Our target was ribonuclease H from Nitrosomonas eutropha.

Here is its sequence: MQLKSDMKRVEIFTDGACKGNPGPGGWGVCLHFNGETREFFGGEPVTTNNRMELLAAIRALQELESLEDNGQQHLQVQLHTDSQYVQKGISEWIHGWKKRGWRTADKKPVKNEALWRELDDLSQRHQVEWFWVRGHNGHAGNERADRLANQGVESVLSKKAD

And here is the minibinder we started from: QFPHDPEYIRELREITKRELGEEYAEAIRALLVKMKALGYVREAYEHLKRMSVAELRDFLEEMMSQ

Folding the sequences together gives this model.
């Protein structure tokens, strides 16, 4: 039996940044789909680098809803990150966490559980392939995502009044 | 115990102590003192104050594990 739908390819680059860690942070996403590029970023006034790396991936996958055409398009997602924290979580740790009801092997709470659960749920809704990108290797998409993450930090630093 | 802290730092410390206990109260105070030294404490205070108890626990757990 032939497959009934075509897969559409989405290429995503994400990055997180944090000044002082913990401190003001930002995240950035560069998303390529159908020959077009979407770029977006955000920030938080107090956070950590690992939380921003997770949030970048989450926001990237959330954007995919706007690319679906009434559920008639199925997306093949290539998600690039240079975060070892995200890579190890997705490729190693998450399997055990889910088996243990989101506890570590020694029964401790999983750090950043809420963000990890959200990322896992989003990852299951799409066909996501993860790519580890070494930092400072000259990848144009990764460098763009890095600049967007730093724009996120600056956006937080510029909003001091109220 | 910390009579020289600004009121907003004492406020969040006491709320955190009541909701999560002394260890977390010490963590949030240390964070706010750091943010004050960096010049971002007002923004950090407002952001932390908007968190649910569950969100704050999750965030402070990550900080304390560094």

All the structures and effects that follow were predicted by a structural model, so they are plausible but have not been measured.

The first trial made three mutations in the binder, L31I, Y40L and V41G, and predicted binding improved. On helix 3, Y40 had rested against the target's P24 and L157; leucine kept P24 and met K160 instead. On helix 2, I31 stayed against the target's P22 but let go of V46. Position 41 had no lasting contact before or after. This trial alone could not apportion the credit, and all three mutations went into the parent sequence, the design on which later trials were built and against which they were compared.

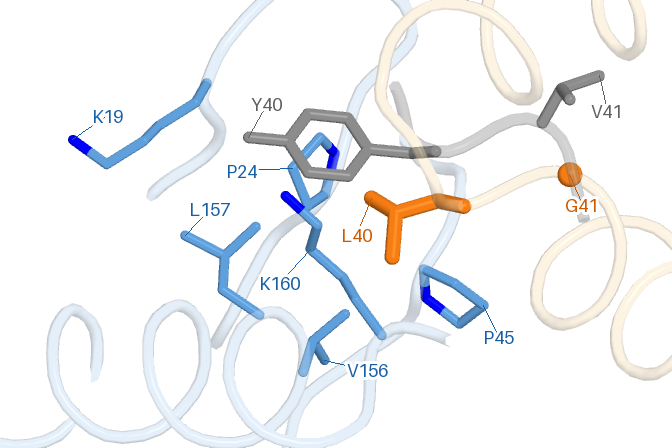
Binder mutations Y40L and V41G, with old side chains in gray, new ones in orange, and target residues including P24, L157 and K160 in blue. The close-ups each come from a single predicted structure, whose polar contacts are dashed; some don't hold up in repeat predictions, and the text doesn't count them.

Trial 2, E62L on helix 4, left predicted binding about unchanged. The glutamate had hydrogen-bonded to the target's T48 and N112 and leaned on R51, whereas leucine only grazed T48, K111 and N112. Those bonds apparently added little, perhaps because water can satisfy such polar groups nearly as well.

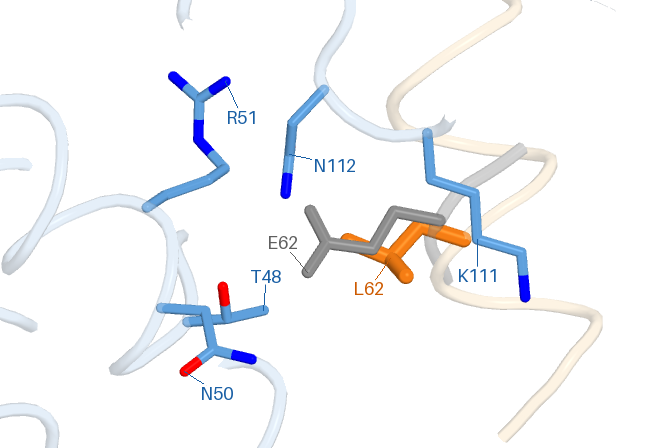
E62L beside target residues T48, R51, K111 and N112.

Trial 3 combined E43D, E62L and M63S, and gave a poorer predicted binder. On helix 3, D43 kept the target's P45 and formed a salt bridge with K159, giving up K160 and A161. On helix 4, S63 kept the target's P22 but lost T48, and L62 again made only glancing contact. Since E62L alone had been tolerated, the cost probably came from the other two mutations or from the combination.

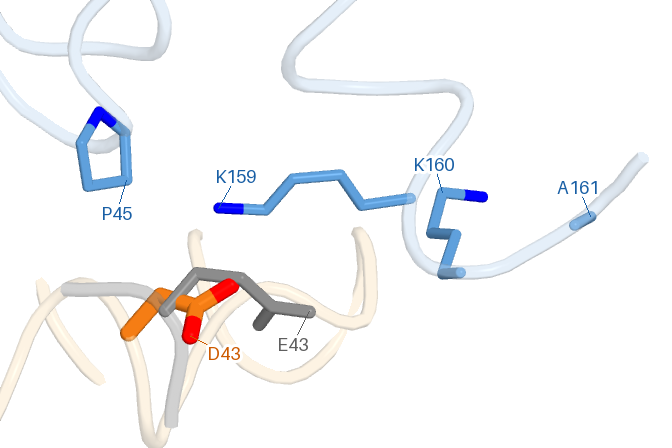
E43D with the target's P45, K159, K160 and A161.

With D58L, in trial 4, predicted binding stayed much the same. This helix 4 aspartate had only brushed the target's R51 and the stretch from N112 to A114. Leucine found the target's P109, while the binder's F59 lost touch with the target's V46. The gains and losses may simply have cancelled.

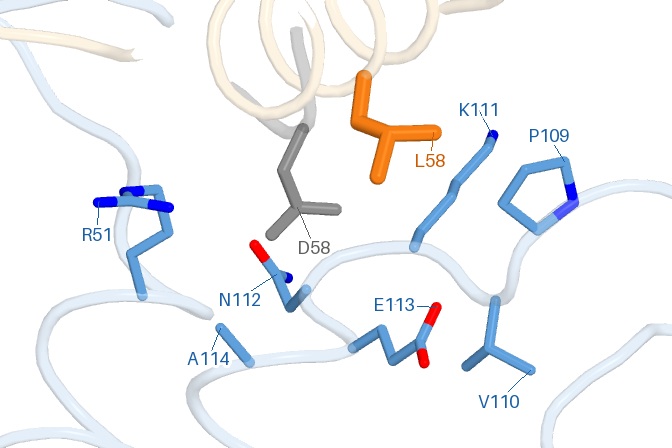
D58L near target residues R51 and P109 through A114.

Trial 5 tried M35L on helix 2, which reduced predicted binding. Methionine had touched both G23 and V46 in the target's loops, and leucine reached only V46. The binder's E62 also lost its hydrogen bond to the target's N112. Both side chains are hydrophobic, but leucine's branched shape may have been harder to accommodate here than a flexible, unbranched chain.

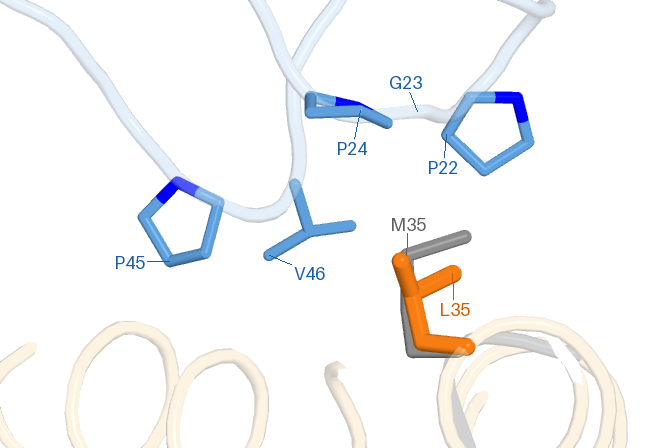
M35L among the target's P22, G23, P45 and V46.

In trial 6, E43L produced a better predicted binder. Glutamate had lain against the target's P45 and K160 and hydrogen-bonded to the backbone of A161. Leucine kept P45 and settled against K159. A proline ring and the long stem of a lysine both offer nonpolar surface, which plausibly suited leucine better than a charged side chain. L43 joined the parent sequence.

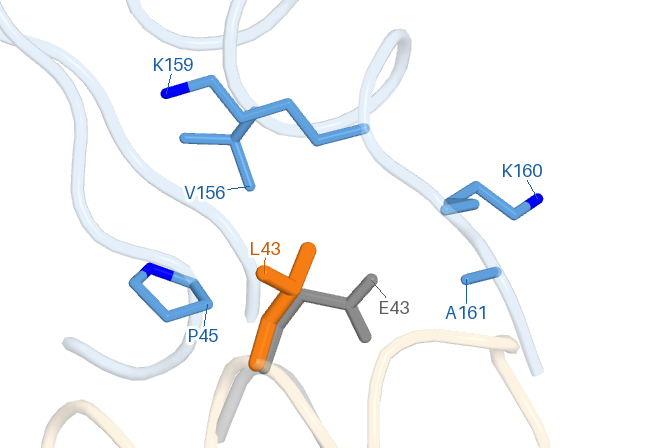
E43L with target residues P45, V156, K159 and K160.

Next, trial 7 paired H47R on helix 3 with S65Y on helix 4, and predicted binding was reduced. Arginine replaced histidine's hydrogen bond to the target's E44 with a salt bridge and still touched P45. Tyrosine sat against the target's K111, as serine had. These contacts did not explain the decline, and neither mutation could be singled out. Notice, though, that a new salt bridge was no guarantee of a gain.

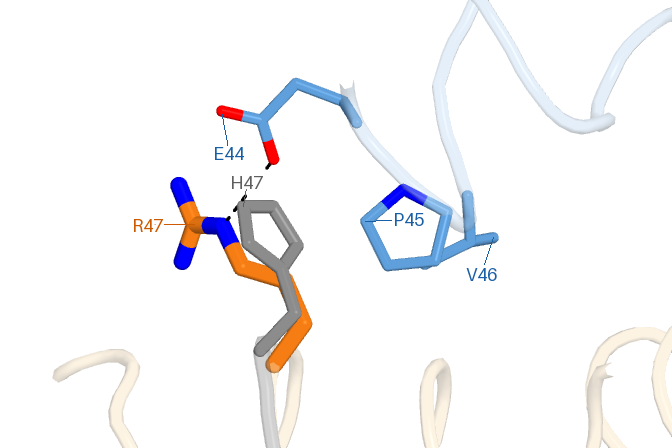
H47R beside the target's E44, P45 and V46.

Trial 8, L40Y, restored the starting tyrosine, and the result was a poorer predicted binder. The ring kept the target's P24 but exchanged K160 for L157, and the binder shifted on the target. Its L38 lost a backbone hydrogen bond to the target's K160, and its L43 came away from the target's K159. Here position 40 was isolated, and the likely reading was that the smaller leucine let this part of the binder seat better.

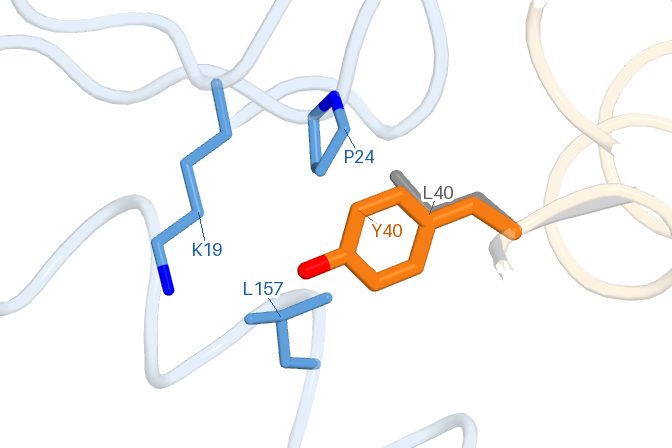
L40Y with target residues K19, P24 and L157, the old binder superimposed on the new pose.

Trial 9 introduced G39W and A44F, and predicted binding was greatly reduced. G39, in the loop before helix 3, had only skimmed the target's K160, A161 and D162, while A44 had sat directly against the target's V46. Afterwards the binder could not be placed reliably, so there were no new contacts to read. A phenyl ring probably overfilled the space of alanine's methyl group, although the tryptophan may have contributed.

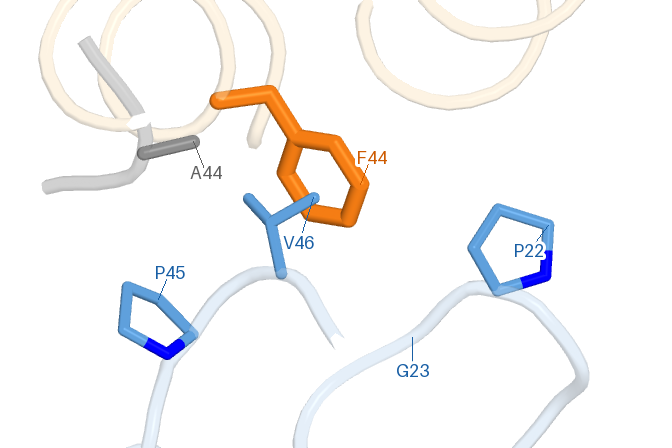
A44F with the target's P22, G23, P45 and V46.

E7A and M63V came together in trial 10 and improved predicted binding. Position 7, on helix 1, made no lasting contact with the target in either form. V63 held on to the target's P22 and released T48, while the binder's F59 and E62 gained packing against the target's T47 and T48, respectively. The compact valine may have let helix 4 settle closer, but alanine, which favors helices, could also have helped. Both were carried into the parent sequence.

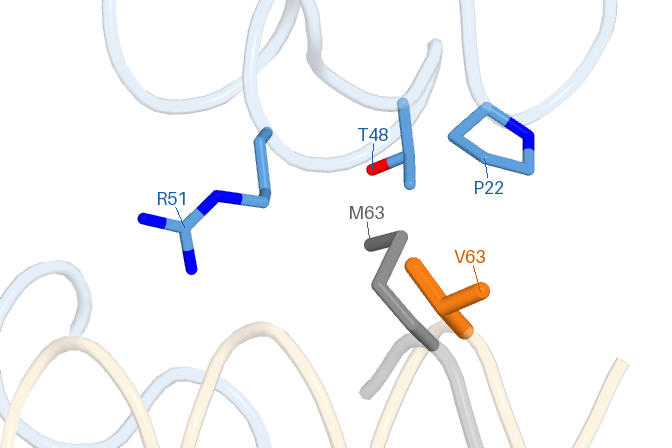
M63V near target residues P22, T48 and R51.

For trial 11, the mutations were K34E and M35A, and predicted binding was essentially unchanged. Lysine's hydrogen bond to the backbone of the target's P22 disappeared, as did methionine's contacts with G23 and V46. New contacts may have compensated: the binder's I31, L40 and S65 gained interactions with the target's V46, V156 and K111, respectively. So losing G23 was unlikely to be the whole story behind M35L.

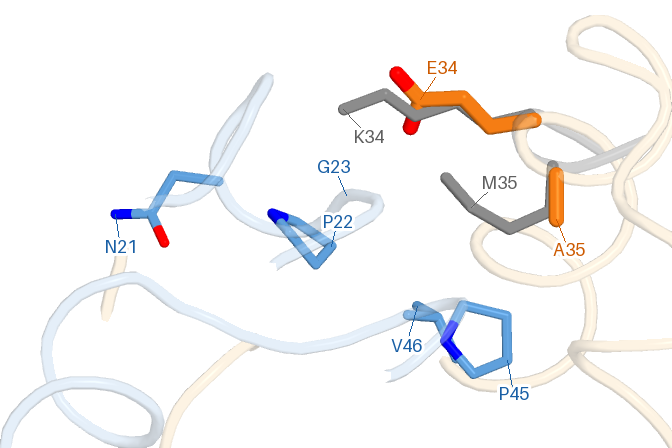
K34E and M35A with the target's P22, G23 and V46.

Trial 12, with K34R, M35Q and E61A, gave neither a better nor a poorer predicted binder. R34 scarcely reached the target's P22, and A61 gave up a marginal contact with the target's K111. Glutamine, unbranched like methionine, kept the target's V46 and added a hydrogen bond to the backbone of P45. At least in this company, position 35 accepted a polar side chain.

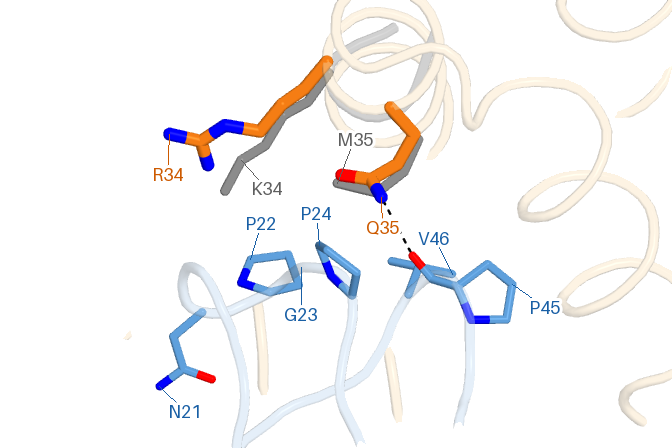
K34R and M35Q with target residues P22, P45 and V46.

In trial 13, L43W, E61D and Q66H made little difference to predicted binding. Tryptophan retained leucine's contacts with the target's P45 and K159 and added V156. However, H66 lost glutamine's hydrogen bond to the target's N21, and the binder's H47 lost its bond to the target's E44. D61 remained at the fringe, by the target's K111. Position 43 seemed to have room for a large ring, though the combination brought no net benefit.

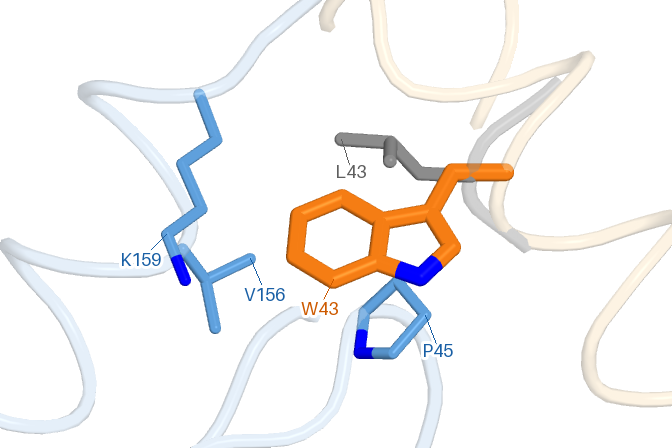
L43W beside the target's P45, V156 and K159.

Trial 14 tested G39F alone, and predicted binding held roughly level. Where glycine had hardly touched the target's K160, phenylalanine lay against K160 and D162, and its backbone hydrogen-bonded to that of A161. These residues form the very end of the target chain, which may be too mobile to reward extra contact.

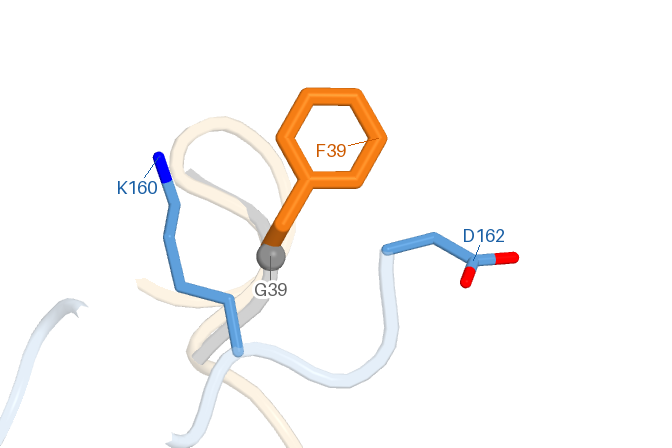
G39F with target residues K160 and D162.

Trial 15, A44M, gave a far poorer predicted binder. Alanine had nestled against the target's V46, and with methionine no dependable arrangement of the complex emerged. This single mutation suggested that position 44 had very little room. Because position 39 had tolerated an aromatic ring, it also pointed to A44F as the likelier problem in trial 9.

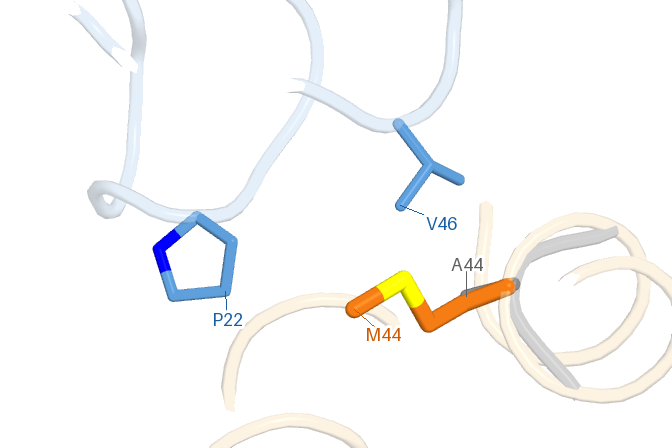
A44M with the target's P22 and V46, the old binder superimposed on the new pose.

The best design overall was therefore the parent sequence established in trial 10. It carried E7A, L31I, Y40L, V41G, E43L and M63V, and it was a far better predicted binder than the start, with a confidently modelled interface.

Here is its sequence: QFPHDPAYIRELREITKRELGEEYAEAIRAILVKMKALGLGRLAYEHLKRMSVAELRDFLEEVMSQ

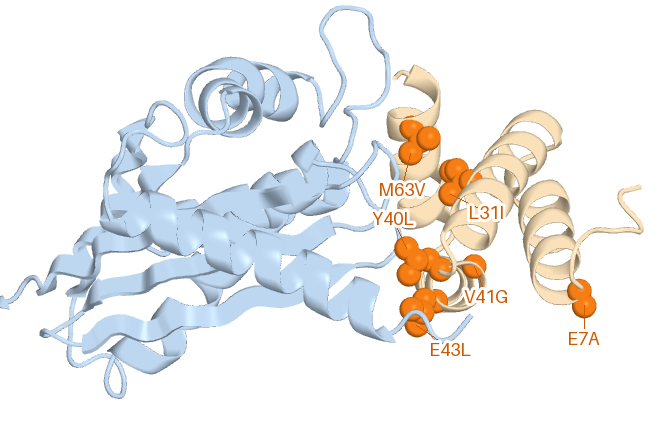
The whole final complex, with the target in pale blue, the binder in pale orange, and side chains that differ from the start as orange spheres.

So what did this target want? The predictions favored closely fitted, largely nonpolar contact with its loops. The binder's M35, A44, L48 and F59 gathered around the target's V46, while its I31 and V63 covered the target's P22. The clearest preferences lay on binder helix 3: a small alanine at 44, leucine over tyrosine at 40 against the target's P24, and leucine over glutamate at 43 against the target's P45 and K159.

Among the polar contacts, the predictions supported keeping the binder's H47 and S65, opposite the target's E44 and K111, although they were changed only as a pair. Binder positions 34, 58 and 62 were more forgiving. What the predictions disfavored was leucine at 35, tyrosine at 40 and, above all, a bulky side chain at 44.